# Designing a minibinder for a cupin domain-containing protein

The target is a cupin domain-containing protein from Leyella lascolaii.

Target sequence: MRKADLNSIAPQPTSHGCGMKRVLVSNGDVSSPVTQIAVTSLVKGERTGRHSHPTMDEFFLVRRGSIRITVGEDTEVFGADGFVSVPAGTAHEMEAVTDCEILTIGCAVV

Starting binder: QDYKIAVELKNFSSLSEEVIEIIAKVMKEFAEKKGLDDENDKMWLNEEQFGELFEIILKEARENLGRKFSKSMERKLKREFANIDQQQF

This is the structural model for those sequences.
């Protein structure tokens, strides 16, 4: 059983050059296809670069604030409780419209 | 270009020796074919090359190992590739 309290997790930089993440689950913690479960925080105006993940799906649930997410060529602004999935191999990018916090889940393709 | 993915043979140490052998062989052949540096069993790939390597390794494992490449082992291989994918720097 894995337990965590977000307030007890030290934030670390994301791999995108902006934003911070608090990792709840890493690949080594589970035997399932989950690669990571993390809460990502972005400050207004921060952006990830356009990228894709050939070997995993990603899932994003906005916990607070609002964020502009582009998946392929489709762009939408998501507020709290907004959800989007990004299939493996699909290019995507994000821009924080306000300070925001997103639950992020990575999952290996099967 | 902007993001490069490091693939190292040691990433796959949890897999069976037969699968690791296939990965090592394919990584070396892939590096030679693409003109990539594979010093210390490590190479840096862009997203397209990473996806291509993944598909080639899966194909070779299925073809060369047959029943020795169990569904469980295939899932583990896919998990290790996705873990690398998660760590893009």
């Amino acid at each position: 059983m894995r337990k965590a309290d977000l307030n007890s997790i030290a934030p670390q930089p994301t791999s995108h050059g902006c934003g911070m993440k608090r990792v709840l689950v890493s690949n080594g913690d589970v035997s399932s296809p989950v690669t990571q479960i993390a809460v990502t925080s972005l400050v207004k105006g921060e952006r990830t670069g356009r990228h894709s993940h050939p070997t995993m799906d990603e899932f994003f649930l906005v916990r607070r604030g609002s964020i502009r997410i582009t998946v392929g060529e489709d762009t939408e602004v998501f507020g709290a409780d907004g959800f989007v999935s990004v299939p493996a191999g699909t290019a995507h990018e994000m821009e924080a419209v306000t300070d925001c916090e997103i639950l992020t889940i990575g999952c290996a393709v099967v | 270009q902007d993001y490069k993915i490091a693939v190292e043979l040691k990433n796959f140490s949890s897999l069976s020796e037969e699968v690791i052998e296939i990965i090592a062989k394919v990584m070396k052949e892939f590096a030679e074919k693409k003109g990539l540096d594979d010093e210390n069993d490590k190479m840096w790939l862009n997203e397209e090359q990473f996806g291509e390597l993944f598909e080639i390794i899966l194909k070779e494992a299925r073809e060369n190992l047959g029943r020795k490449f169990s569904k469980s082992m295939e899932r583990k291989l896919k998990r290790e590739f996705a873990n690398i994918d998660q760590q893009q720097f």

Every structure and binding outcome here is a computed prediction, not a measurement.

## Step 1

Problem: True or false: relative to the starting binder, our first incumbent, Y3D+Q88S is predicted to favor binding.

Solution: False; predicted binding is about the same, so the incumbent stays. Both binder residues lie in loops. Y3 only grazes the target's S15, H16, G49 and R50, while Q88 brushes its S15 and H53. Neither replacement makes steady contact, but there seems little to lose.

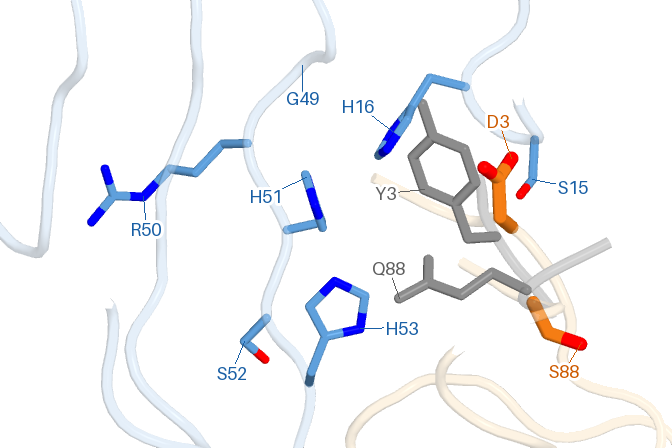
Binder swaps Y3D+Q88S near target S15, H16 and G49 through H53, with old side chains gray, new ones orange and target residues blue. Throughout, dashed lines are the polar contacts of just the one model drawn; only those that persist from model to model count as bonds in the text.

## Step 2

Problem: You are considering ordering the Y3Q variant. Is it predicted to bind better or worse than the incumbent?

Solution: Neither; the prediction is about the same, and Y3 stays. Glutamine gives up tyrosine's faint contacts, and binder R79 stops resting against target S32. The aromatic ring appears dispensable at this stage.

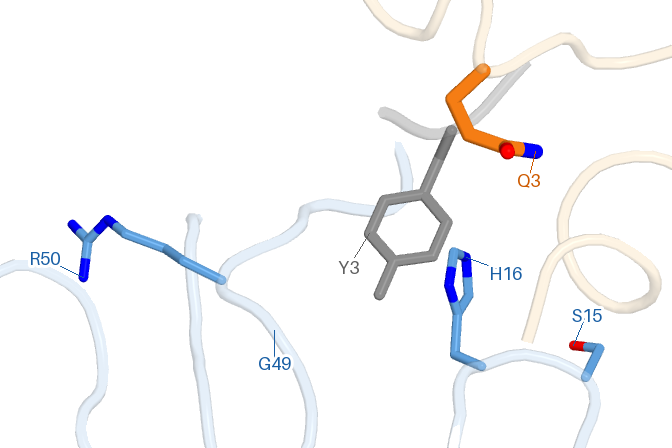
Binder swap Y3Q near target S15, H16, G49 and R50.

## Step 3

Problem: Would Q86G be expected to disrupt binding?

Solution: Yes, predicted binding is far worse, and the swap is rejected. From the binder's third helix, Q86 hydrogen-bonds to target T35 and packs against T35, Q36 and M56. Glycine keeps only a trace of contact with M56. Binder F54 also loses target V109, and binder K78 its hydrogen bond to V110. Removing the side chain probably empties a useful site, and glycine may loosen the helix.

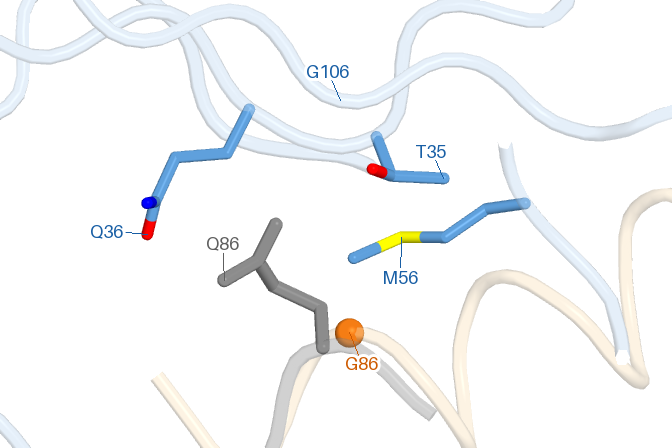
Binder swap Q86G beside target T35, Q36, M56 and G106.

## Step 4

Problem: True or false: E80M is predicted to improve on the incumbent's binding.

Solution: False; predicted binding is essentially unaffected, and E80 stays. Neither side chain at this third-helix position steadily touches the target. Binder R79 gains a hydrogen bond to the backbone of target S31, while the same F54 and K78 contacts vanish as in step 3. That suggests the earlier drop comes mainly from losing Q86 itself.

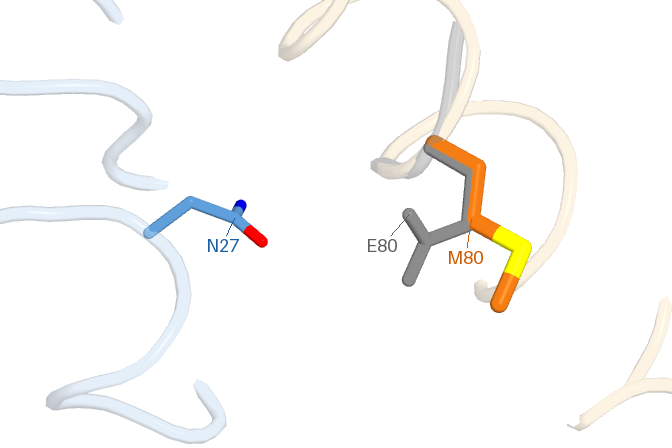
Binder swap E80M near target N27.

## Step 5

Problem: Before ordering N83V+Q86R, should you expect better or worse binding than the incumbent's?

Solution: Worse; predicted binding drops, and the pair is discarded. In the third helix, V83 rests on target N27 as asparagine does. R86 still meets target Q36 and M56 and adds a salt bridge to E58, but loses its hydrogen bond and packing with T35. The new charge pair may not make up for T35, though neither swap can be blamed separately.

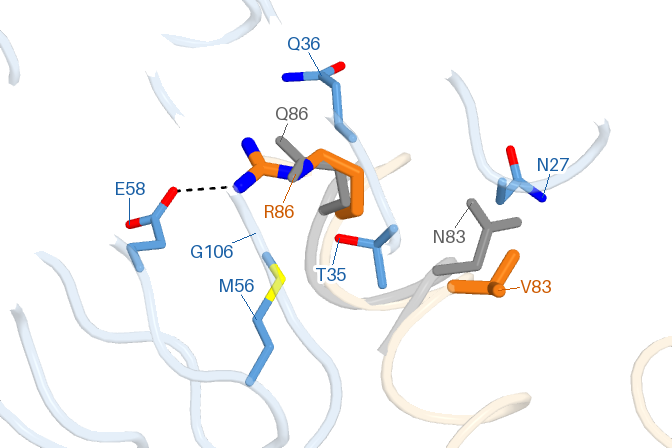
Binder swaps N83V+Q86R among target N27, T35, Q36, M56, E58 and G106.

## Step 6

Problem: Is D85E predicted to disrupt binding?

Solution: Yes, modelled binding weakens, so D85 stays. This third-helix aspartate hydrogen-bonds to target H53 and to T55's side chain and backbone. Glutamate preserves those bonds and adds packing on P54, while binder F89 gains a backbone bond to target S15. However, binder F81 and A82 lose their backbone hydrogen bonds to T55. The extra methylene plausibly nudges the helix away from that residue.

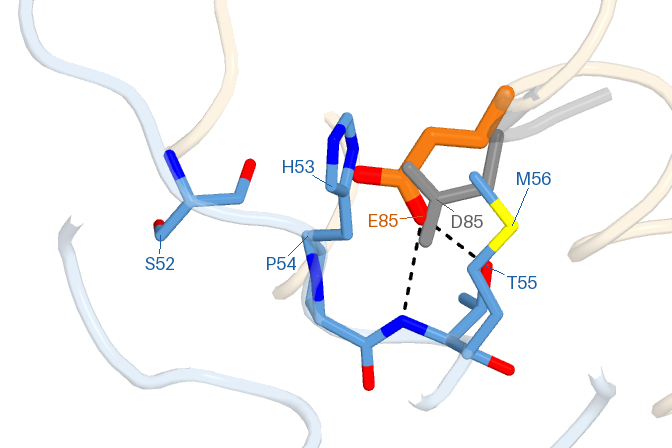
Binder swap D85E beside the target stretch from S52 to M56.

## Step 7

Problem: True or false: compared with the incumbent, Y3W+K78L would favor binding in the model.

Solution: False; predicted binding is worse, and the incumbent stands. W3 settles against target S15 and H16. In the third helix, L78 retains lysine's packing on target V110 but cannot donate its hydrogen bond to that residue's backbone. Binder F54 also leaves target V109. The missing donor is a possible cause, but K78 loses that bond harmlessly in step 4, and tryptophan's share is unknown.

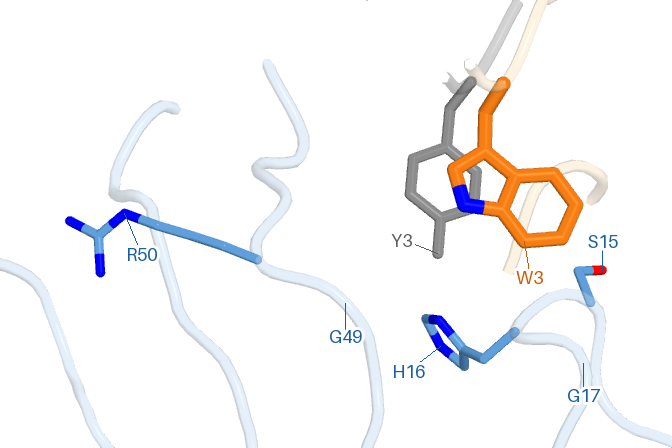
Binder swap Y3W near target S15, H16, G17, G49 and R50.

## Step 8

Problem: F54H+A82T is a candidate for ordering. Is its predicted binding better or worse than the incumbent's?

Solution: Neither; it is predicted to be about equal, and is not adopted. On the binder's second helix, F54 packs against target T55 and V109, whereas histidine meets V110. On the third, A82 lies against target T55 and A108, with a backbone hydrogen bond to T55. Threonine instead bonds to target N27 and touches T35. Binder N83 gains a bond to N27, while K78 and R79 each lose one to the target backbone. Gains and losses may roughly cancel.

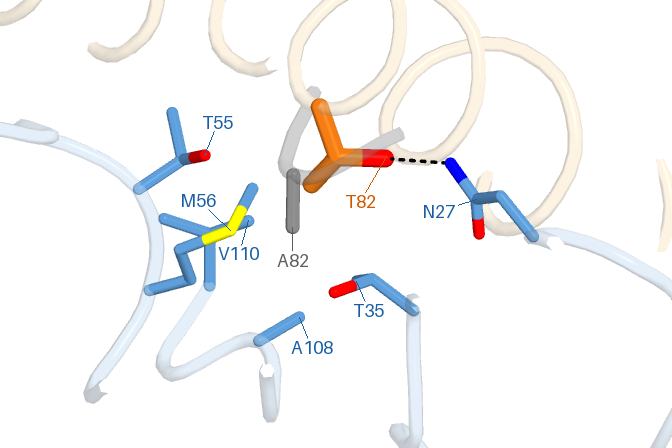
Binder swap A82T among target N27, T35, T55, M56, A108 and V110.

## Step 9

Problem: Would R75L+K78R be expected to disrupt binding?

Solution: No, predicted binding improves, and this becomes the incumbent. Both positions are in the third helix. R75 has no steady target contact, and leucine just brushes S31 and V110. R78 keeps lysine's packing on target V110 but hydrogen-bonds to the backbone of V109 instead of V110. Binder F54 and A82 lose some packing. Arginine's reach may suit this stretch of backbone, but the credit belongs to the pair.

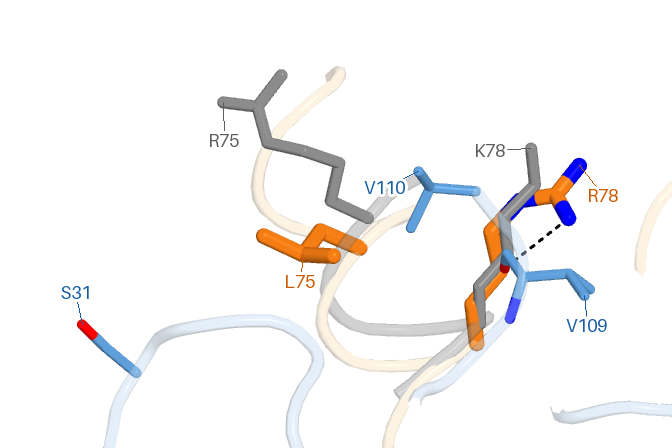
Binder swaps R75L+K78R near target S31, V109 and V110.

## Step 10

Problem: True or false: D85F is predicted to strengthen binding over the new incumbent.

Solution: False; the prediction is far worse, and D85 remains. The variant yields no reliable bound arrangement to inspect. Phenylalanine is bulky and cannot reproduce aspartate's side-chain hydrogen bonds to target H53 and T55. Together with D85E, this suggests a site suited to a short hydrogen-bond acceptor.

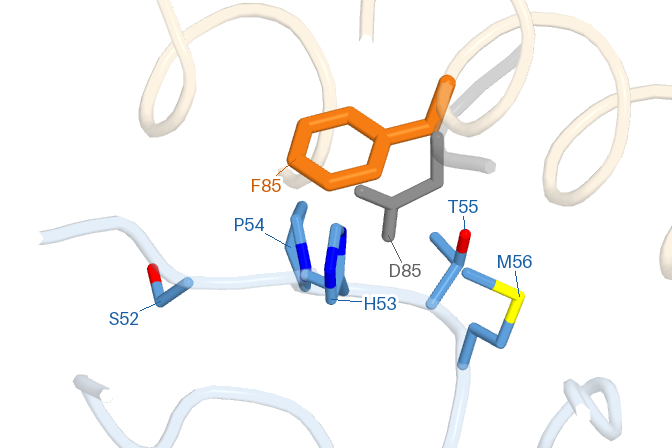
Binder swap D85F with target S52, H53, P54, T55 and M56.

## Step 11

Problem: If you order A82T alone on the incumbent, should you expect better or worse binding?

Solution: Far worse, by prediction, so A82 stays. Threonine again trades the backbone bond to target T55 and packing on A108 for contacts with N27 and T35. Binder N83 and Q86 gain hydrogen bonds, but R79 loses its bonds to the backbones of target N27 and V30 and its packing on S31. The branched side chain may shift the helix. Step 8 tolerates it alongside F54H and with different residues at 75 and 78, so its cost seems to depend on context.

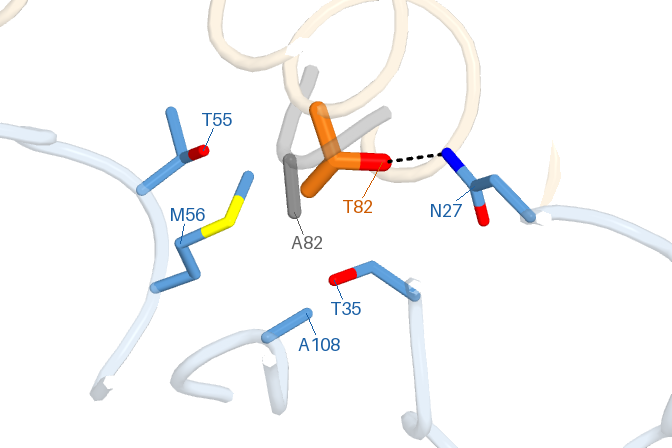
Binder swap A82T beside target N27, T35, T55, M56 and A108.

## Step 12

Problem: Does the model expect E47H to disrupt binding?

Solution: Yes, predicted binding falls, and the swap is dropped. From the second helix, E47 packs on target H51 and S52 and hydrogen-bonds to S52's side chain and backbone. Histidine loses S52 and lies against H51 and P54. Binder Y3 and A82 gain packing on target H51 and T55, respectively. The ring may fit this loop awkwardly, though the contacts do not settle the cause.

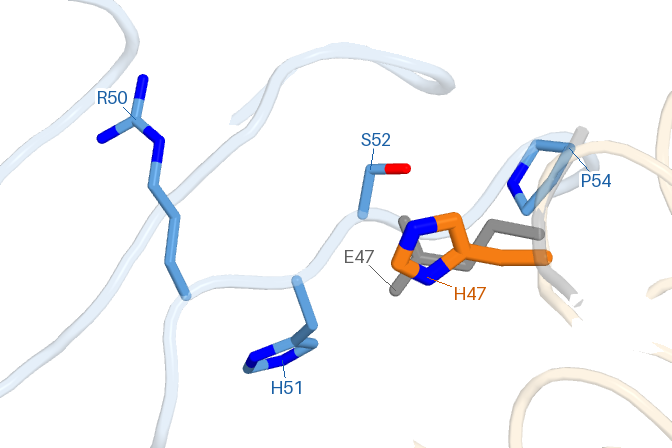
Binder swap E47H near target R50, H51, S52 and P54.

## Step 13

Problem: True or false: relative to the incumbent, R78F is predicted to favor binding.

Solution: False; predicted binding is far worse, and R78 is kept. The model cannot place this variant on the target with confidence. Arginine lies along target V110 and donates a hydrogen bond to V109's backbone. A rigid phenyl ring probably lacks both the flexibility and the polar tip that suit this site.

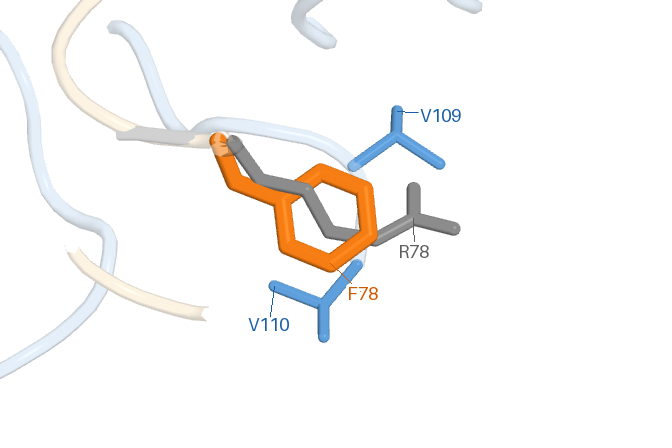
Binder swap R78F with target V109 and V110.

## Step 14

Problem: You are weighing an order for R79K. Is it predicted to bind better or worse than the incumbent?

Solution: Better; predicted binding improves, making this the incumbent. From the third helix, R79 hydrogen-bonds to target N27's side chain and the backbones of N27, V30 and S32. Lysine keeps the N27 and S32 bonds and exchanges V30 for V34. It packs on N27 and S32, leaving S31 and P33, while binder E80 gains a bond to N27. Lysine's compact charged tip may nest more neatly among the backbone carbonyls.

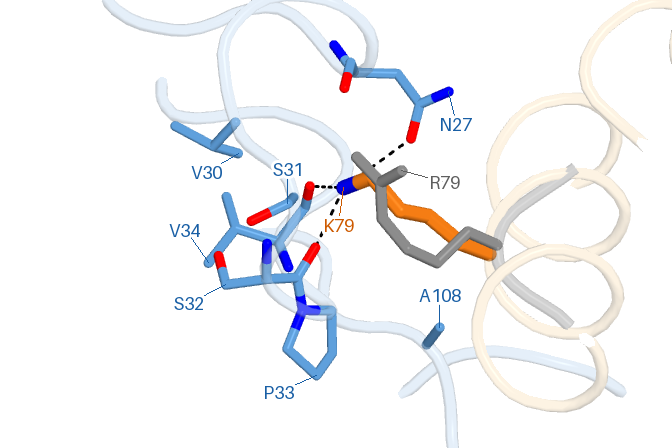
Binder swap R79K among target N27, V30 through V34, and A108.

## Step 15

Problem: Would A82M be predicted to disrupt binding?

Solution: Yes, modelled binding is far worse, so alanine remains. No dependable pose emerges. A82 sits against target A108 with its backbone bonded to T55, and methionine probably needs more room than this close approach allows. Threonine's displaced contacts point the same way.

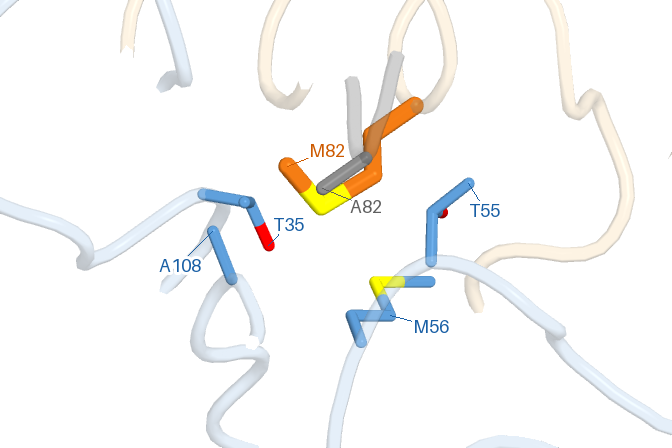
Binder swap A82M with target T35, T55, M56 and A108.

## Step 16

Problem: True or false: E47A is predicted to bind better than the incumbent.

Solution: True; predicted binding improves, and the swap is kept. Alanine gives up glutamate's contacts with target H51 and S52 and simply rests on P54. Binder K79 gains packing on target S31 and P33 while losing it on N27, A82 gains M56, and F89 loses its backbone bond to S15. Both histidine and alanine forfeit the S52 hydrogen bonds, so that loss alone cannot explain E47H. A small side chain may let the binder seat more closely.

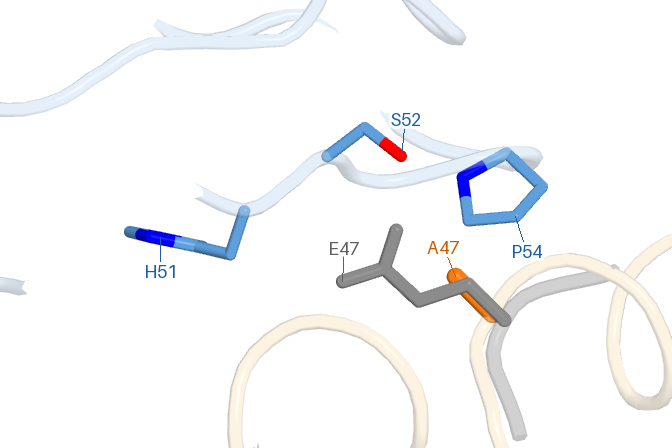
Binder swap E47A near target H51, S52 and P54.

## What this target wants

The best design carries E47A+R75L+K78R+R79K and is predicted to bind far better than the start, with a confidently modelled interface.

Final binder: QDYKIAVELKNFSSLSEEVIEIIAKVMKEFAEKKGLDDENDKMWLNAEQFGELFEIILKEARENLGRKFSKSMELKLRKEFANIDQQQF

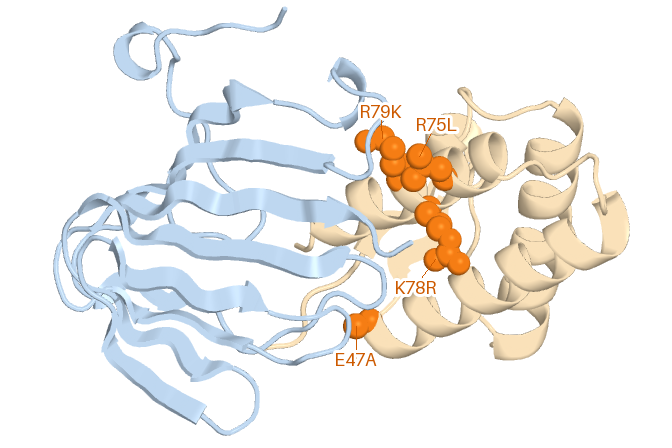
The final complex, with the target pale blue, the binder pale orange and side chains that differ from the start as orange spheres.

The binder's third helix carries most of the interface. The predictions favor long, positively charged hydrogen-bond donors at 78 and 79: arginine toward target V109 and V110, and lysine toward N27, S32 and V34. They favor a small alanine at 82 against target M56 and A108, a short aspartate at 85 for H53 and T55, and glutamine at 86 for T35, Q36 and M56. Binder L75 ends up against target P33, but is tested only together with R78.

On the second helix, alanine is preferred at 47, beside target P54. Binder F50, F54 and F81 supply aromatic packing around target P54 and T55, though none is tested alone. Binder Y3, E80 and Q88 tolerate early swaps, but all form hydrogen bonds in the final model, so that freedom may not persist.

The predictions disfavor phenylalanine at 78 or 85, a longer acid at 85, glycine at 86, histidine at 47 and, in most cases tried, a larger residue at 82. Added contacts do not by themselves improve predicted binding, and side chains that fit the available space appear to matter more.